# Minibinder substitutions against an Archangiaceae SPOR domain-containing protein

The target is a SPOR domain-containing protein from Archangiaceae.

Target sequence: MSNRAALLLCVLLSFGCNAPGPGNEQEQSALTRQFIRVTKEVPAFGGVTREDGAWVVSLLDPEQRESAEARLRDIFEEDAAHISVRVRAPRGSASEQMKEAARDVLGVPGVGTLDFDETTGYLRVGLVEVETLESAQARLDTLGIPRDQVLFQAEAPIVAR

Starting binder: RPFPPYRPPTDEEDYEYVTEIDGILMEFYEDEDGNRYVRLLVRPEYYDRAERIARELEEEYGIFAHIIEVGR

Backbone model:
Amino acid sequence: MSNRAALLLCVLLSFGCNAPGPGNEQEQSALTRQFIRVTKEVPAFGGVTREDGAWVVSLLDPEQRESAEARLRDIFEEDAAHISVRVRAPRGSASEQMKEAARDVLGVPGVGTLDFDETTGYLRVGLVEVETLESAQARLDTLGIPRDQVLFQAEAPIVAR
Amino acid sequence: RPFPPYRPPTDEEDYEYVTEIDGILMEFYEDEDGNRYVRLLVRPEYYDRAERIARELEEEYGIFAHIIEVGR
């Protein structure tokens, strides 16, 4: 049995044994935490964008609009009135080659991950701070990435390195 | 065979095993049918190393691997 097989037996011990105090977990904005809930809880979630100073949540399925709007009201309460819901194509036309062309977006502060999602056909760009969305979009524009192939989402910071 | 699609874990759905080897964060999980998966989170400069590790995990352990590039 190789030393790598022992990896399956190391359950979470590296998370808790030598962790520093809890202060670093408070660095994500409340807005980013709300958009993490959007990513996880809004049915047919199809990304978030910023347009004309307003947040727009897209859906990949028009039949989920009412349910999605209900979840947004639960997450944002009164502020949900300032979030628009839009429907977009249920599948994108991105590719591994487009991901490779987009790679430098990872240099934008607040961008945590880049992935080509074969299930939806969209290029997923994960934000650990949603306030940086416009900077990430601007970088992707300069890299020639079509806006309609990008799916921005909020995500938790990567914890183990 | 296609890699499983990436999705972020929910607050209630944690990865079963999380570890790091050679600068690559590995997140293992098993689905309802018993298929085992790993997500390899890697900085772009280590992508080739992650590909080699992914191939070893697939060939020796039958674990479906997906590579995700991470920023600084």

Every structure and outcome here is predicted, and none rests on a binding measurement.

## Mutant 1

With F3→A, the binder ranks about level with the starting design, which remains the template. Neither side chain at this loop position keeps a contact with the target, so there seems little to lose by removing the ring. The backbone hydrogen bond from binder P9 to target K40 also disappears, at no evident cost.

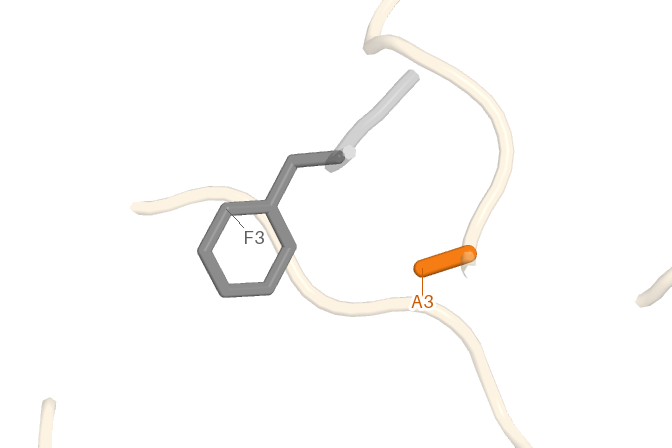
F3→A with the old binder overlaid on the new pose, old side chain gray and new orange; target residues, otherwise blue, are too distant to appear. Dashes in these pictures mark polar contacts in a single prediction; the text follows the consensus of the predictions, so the two can differ.

## Mutant 2

P9→L ranks higher and becomes the template. The loop trades proline's backbone hydrogen bond to target K40 for leucine packing against target T113. As the pose shifts, binder F3 reaches target E118, and binder Y6 lies against target R124 and hydrogen-bonds to Q153. Binder Y17 leaves target V11. Replacing the rigid proline probably lets more of the loop settle against the target.

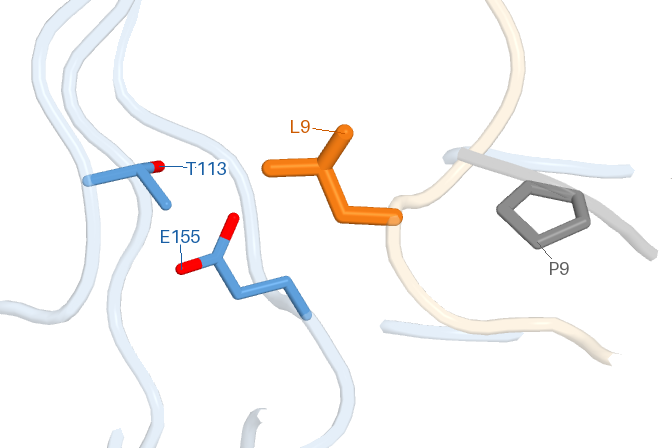
P9→L near target T113 and E155, with the old binder overlaid on the new pose.

## Mutant 3

The pair Y17→T/P44→D scores below the template. In a binder loop, P44 rests against R103 and L106 of a target helix. Aspartate adds a salt bridge to that arginine but gives up the leucine, while T17, in the binder's first strand, picks up target S14. Trading nonpolar contact for an ion pair may be a poor exchange here, although neither substitution is tested alone.

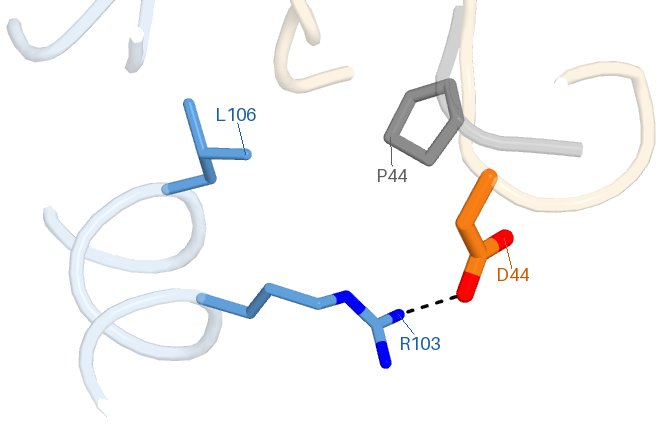
P44→D beside target R103 and L106.

## Mutant 4

L25→S/Y47→L ranks lower. Y47, in the binder's helix, hydrogen-bonds to target K99, whereas leucine has no hydroxyl and only grazes target R103. In the second strand, serine loses the light contact that L25 makes with target I158. Either loss could matter, as could poorer support for the binder's own fold.

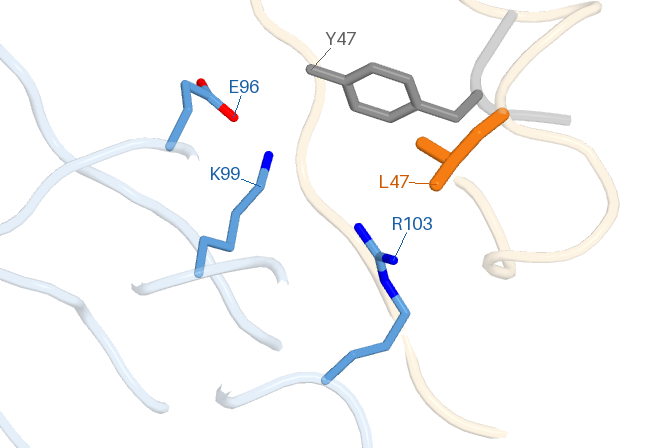
Y47→L with target E96, K99 and R103.

## Mutant 5

Combining Y17→L/E20→S in the first strand puts the mutant below the template. Leucine finds target L13 and S14, where tyrosine has no lasting partner, and serine drops a faint contact with target R161. The shifted binder gains other contacts near the target's N-terminus, but its F3, Y6 and L9 lose their interactions with target E118, Q153 and T113. Those loop contacts may be worth more than the new ones.

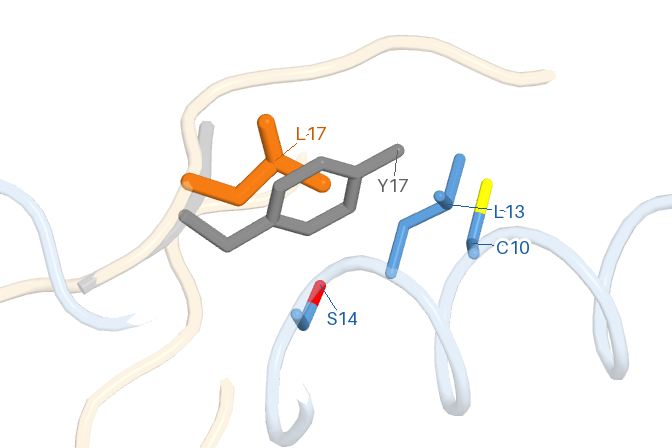
Overlay of Y17→L near target C10, L13 and S14.

## Mutant 6

E20→Y/Y61→D/H66→R/I68→V ranks lower than the template. In the binder's fourth strand, H66 hydrogen-bonds to target D115 and packs against it, while arginine forms salt bridges with target D115 and D117. V68 keeps isoleucine's partners, target T113 and D115, with a smaller side chain. Binder position 20 still only brushes target R161, and 61 stays off the interface. The contacts reveal no clear culprit.

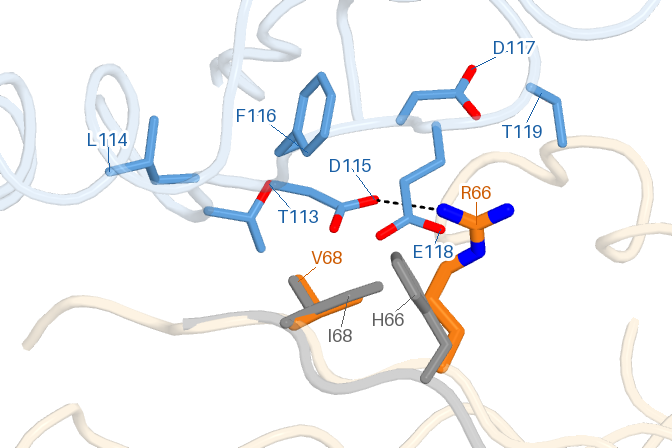
H66→R/I68→V alongside target residues T113 through T119.

## Mutant 7

On its own, E69→S scores below the template. This fourth-strand residue keeps its backbone hydrogen bond to target L114, but the salt bridges to target K99 and R103 go, and binder P44 slips off that arginine. Serine is presumably too short to reach across to the target helix, and backbone pairing alone does not make up for that.

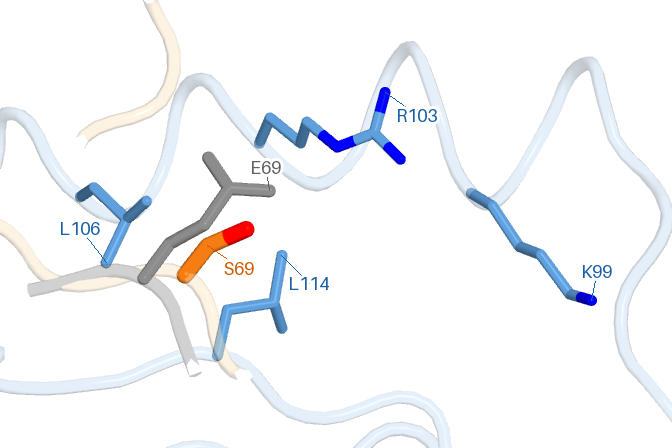
E69→S among target K99, R103, L106 and L114.

## Mutant 8

T10→I leaves the ranking essentially unchanged and is not carried forward. The loop threonine skims target A156, P157 and I158, whereas isoleucine, in a shifted pose, sits against target I36 and K40. The added hydrophobic surface finds partners, but apparently in an arrangement no more favorable than the old one.

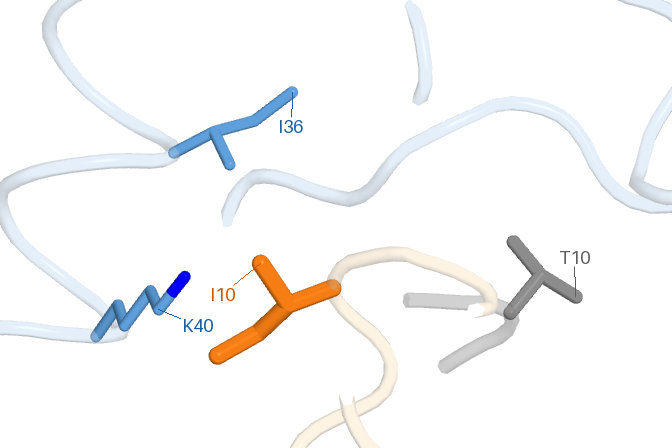
Overlay of T10→I beside target I36 and K40.

## Mutant 9

F3→Y/L9→I/T19→F/G71→K scores about the same as the template, which stays. Binder residue 9 moves from target T113 to E155 and I158, and pairs with the backbone of target A156. K71 keeps the backbone bond to target G112, lies along target L106 and hydrogen-bonds to the target backbone at L106, V108 and V111. Meanwhile, binder Y3 loosens the contact with target E118, and F19 finds no partner. Gains and losses may cancel, but the contacts alone do not explain the tie.

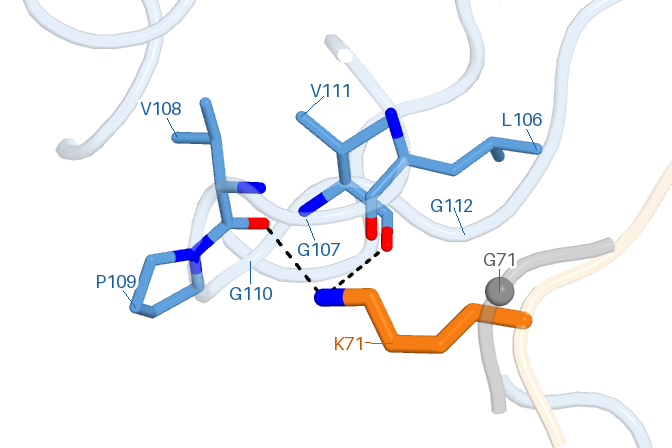
G71→K beside target residues L106 through G112.

## Mutant 10

E69→L/G71→A scores above the template, and both substitutions are kept. L69 exchanges the salt bridges to target K99 and R103 for packing against target R103, L114 and F116. The methyl group of A71 meets target L106 and G112, and the backbone bonds to target L114 and G112 both survive.

This patch seems to suit nonpolar side chains. Serine at binder position 69 loses the same salt bridges and offers nothing in return, whereas leucine can cover hydrophobic surface. How much the alanine contributes is not isolated.

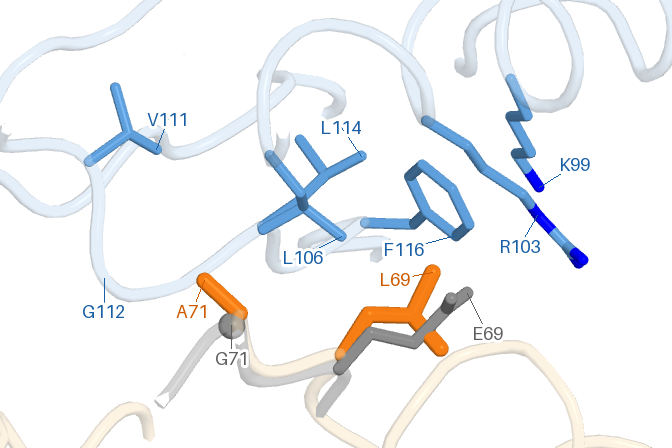
E69→L/G71→A with target residues including R103, L106, G112, L114 and F116.

## Mutant 11

T10→G/E27→L ranks higher, giving a new template. The contacts do not account for it: glycine gives up the packing that T10 now makes against target I36 and K40, and neither residue at binder position 27 holds a target contact in this comparison. Glycine may relax the loop, or leucine may suit the second strand better than a charged residue does.

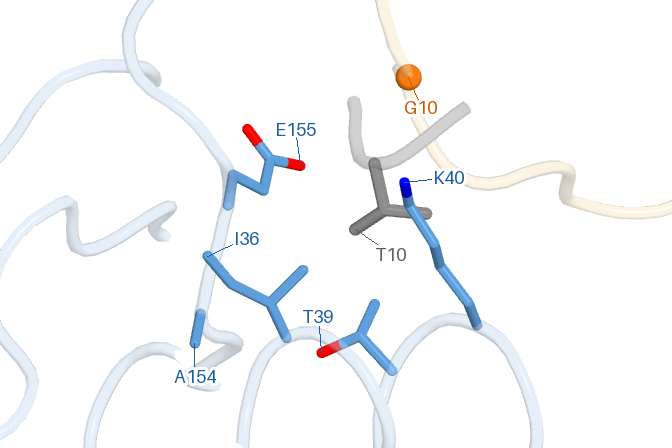
T10→G near target I36, T39, K40, A154 and E155.

## Mutant 12

With L9→F/E12→R, the design falls below the template. Phenylalanine broadens the loop's contact from target E155 to include T113 and I158, though binder F3 leaves target E118. Binder E12 forms a salt bridge with target R161, and arginine instead puts two positive charges close together. That repulsion is a plausible cause, but the larger ring could share the blame.

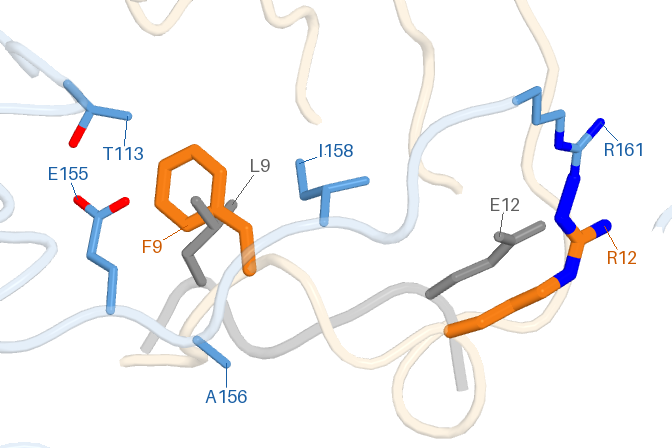
Overlay of L9→F/E12→R with target T113, E155, A156, I158 and R161.

## Mutant 13

Y17→H/D22→G/I53→A/V70→Q ranks above the template and replaces it. Binder positions 17, 22 and 53 have no persistent target contact before or after. In the fourth strand, V70 packs against target I158, while glutamine only skirts target L106, G112 and I158. The pose shifts, and binder L25 now settles onto that isoleucine. The benefit may come from this reseating or from within the binder's fold, and no single substitution can claim it.

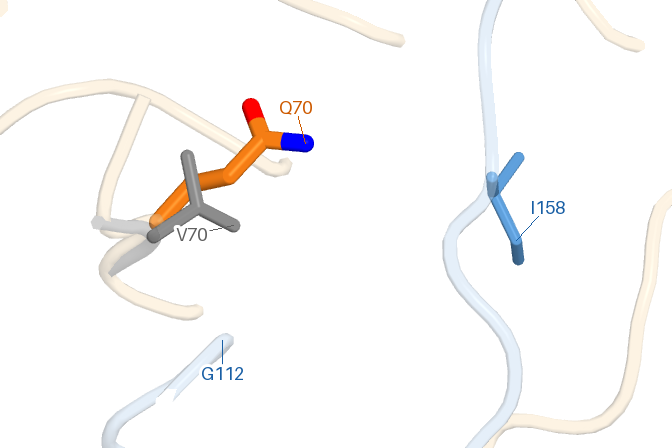
Overlay of V70→Q near target G112 and I158.

## Mutant 14

L9→Y/H17→I/I68→L/Q70→I scores far below the template. Locally, little changes: Y9 retains target E155 and I158, L68 retains target T113 and D115, and binder I17 and I70 make only glancing contacts. Elsewhere, binder L25 loses target I158 and A160, and binder L27 loses the contact it has by now with target I158. The altered side-chain shapes may push the second strand off this hydrophobic stretch.

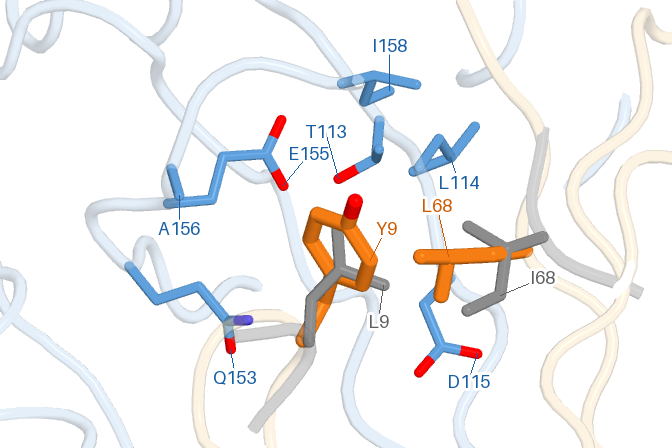
L9→Y/I68→L with target residues including T113, D115, E155 and I158.

## Mutant 15

The set E20→I/E56→D/I68→L/A71→W ranks far lower. The mutant cannot be placed reliably on the target, so its contacts are unknown. In the template, A71 sits against target L106 and G112 while bonding to the latter's backbone, and a rigid indole may not fit where even a flexible lysine does. However, I68→L also appears in the previous steep drop, so tryptophan is not the only suspect.

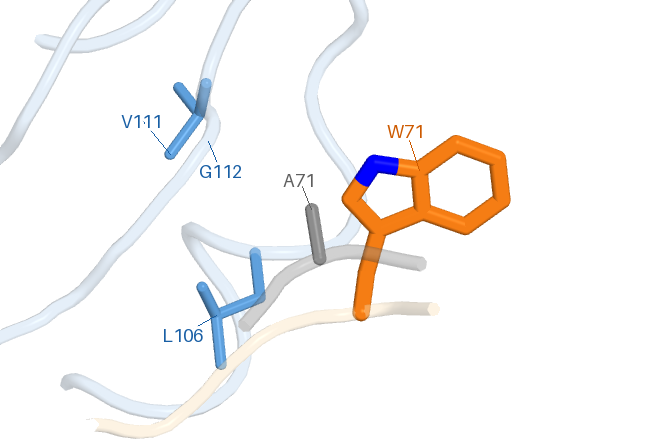
A71→W near target L106, V111 and G112.

## Mutant 16

P8→E/D11→I comes in below the template. Binder P8 rests on T39 and K40 of a target helix, and glutamate holds neither, despite the lysine's opposite charge. Residue 11 goes from brushing target I158 to packing against target T39, while binder L9 and L25 both lose target I158. The proline may help hold the loop in a useful position.

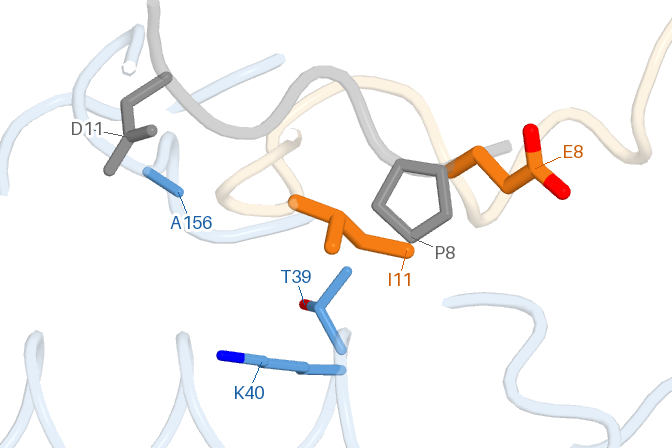
Overlay of P8→E/D11→I with target T39, K40 and A156.

## Mutant 17

M26→L/A53→I/I63→L/Q70→V ranks lower. Binder positions 26, 53 and 63 remain without stable target partners, and V70, like glutamine, makes only marginal contact. Two substitutions from mutant 13 are reversed here, and the packing of binder L25 on target I158 gained there disappears. That suggests an indirect role for position 53 or 70, though the other two substitutions cloud the comparison.

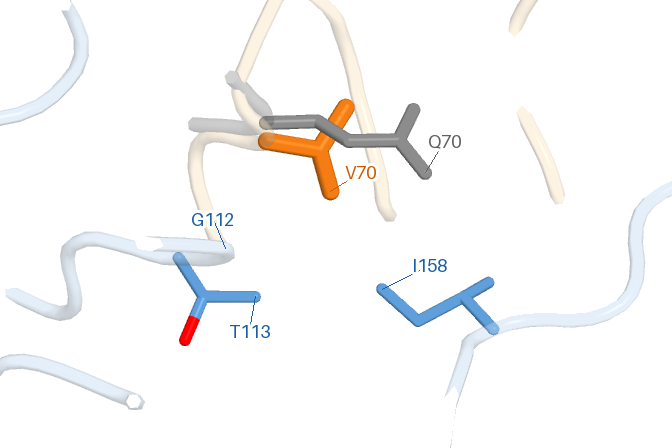
Q70→V beside target G112, T113 and I158.

## Mutant 18

The single substitution T19→P drops the design far below the template. Threonine only grazes target A160, and losing so faint a contact hardly explains the size of the fall. Proline lacks a backbone NH and restricts backbone geometry, so it probably disrupts the binder's first strand. Phenylalanine, which suits strands, is tolerated here in mutant 9.

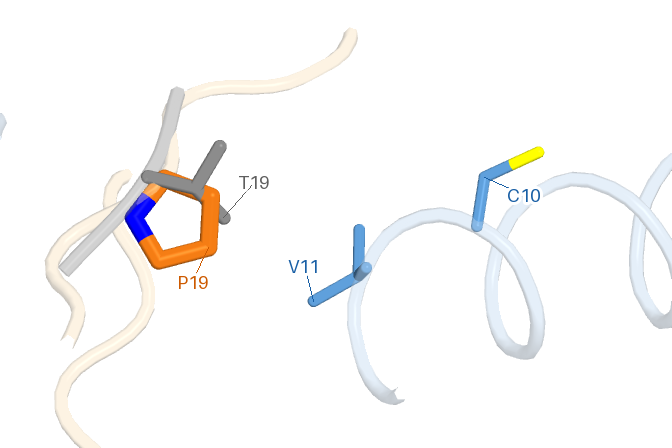
T19→P with target C10 and V11.

## The final design and what the target wants

The best design is mutant 13, which carries P9→L/T10→G/Y17→H/D22→G/E27→L/I53→A/E69→L/V70→Q/G71→A. It ranks far above the start and has a confidently predicted interface.

Final binder: RPFPPYRPLGDEEDYEHVTEIGGILMLFYEDEDGNRYVRLLVRPEYYDRAERAARELEEEYGIFAHIILQAR

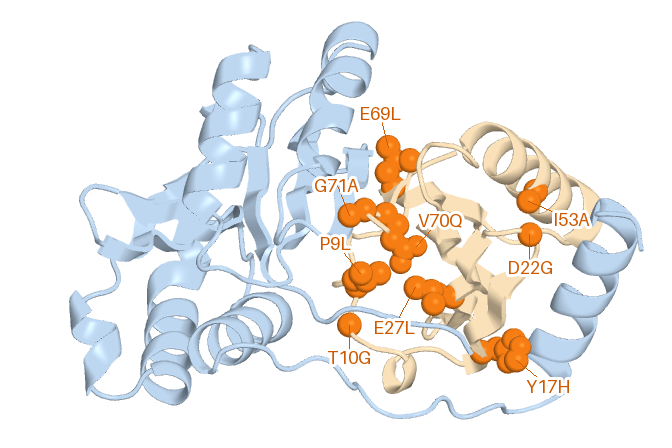
The final complex, with the target pale blue, the binder pale orange and side chains that differ from the start as orange spheres.

The predictions favor a binder whose residues 69 and 71 pair with the target backbone at L114 and G112. Leucine at 69 covers target R103, L106, L114 and F116, while a small alanine at 71 and binder P44 also meet target L106. Alongside, binder H66 hydrogen-bonds to target D115, and binder I68 packs against target T113 and D115. Every mutant that replaces this isoleucine ranks lower, though always with other substitutions present.

They also favor nonpolar cover for target I158, supplied by binder leucines 9, 25 and 27, and for target A160, supplied by binder V18 and L25. The binder's N-terminal loop adds rings and a charge: F3 on target E118 and T119, Y6 on target R124 and Q153, P8 on target T39 and K40, and D14 in a salt bridge with that lysine.

The clearest things to avoid are proline at binder position 19 and a short polar residue at 69. Combined substitutions also argue, less firmly, against tryptophan at 71, aromatics at 9, acids in place of P8 or P44, and positive charge beside target R161. Extra salt bridges or contacts near the target's N-terminus do not reliably improve predicted binding, so the safer course is to preserve the backbone pairing and the hydrophobic packing around it.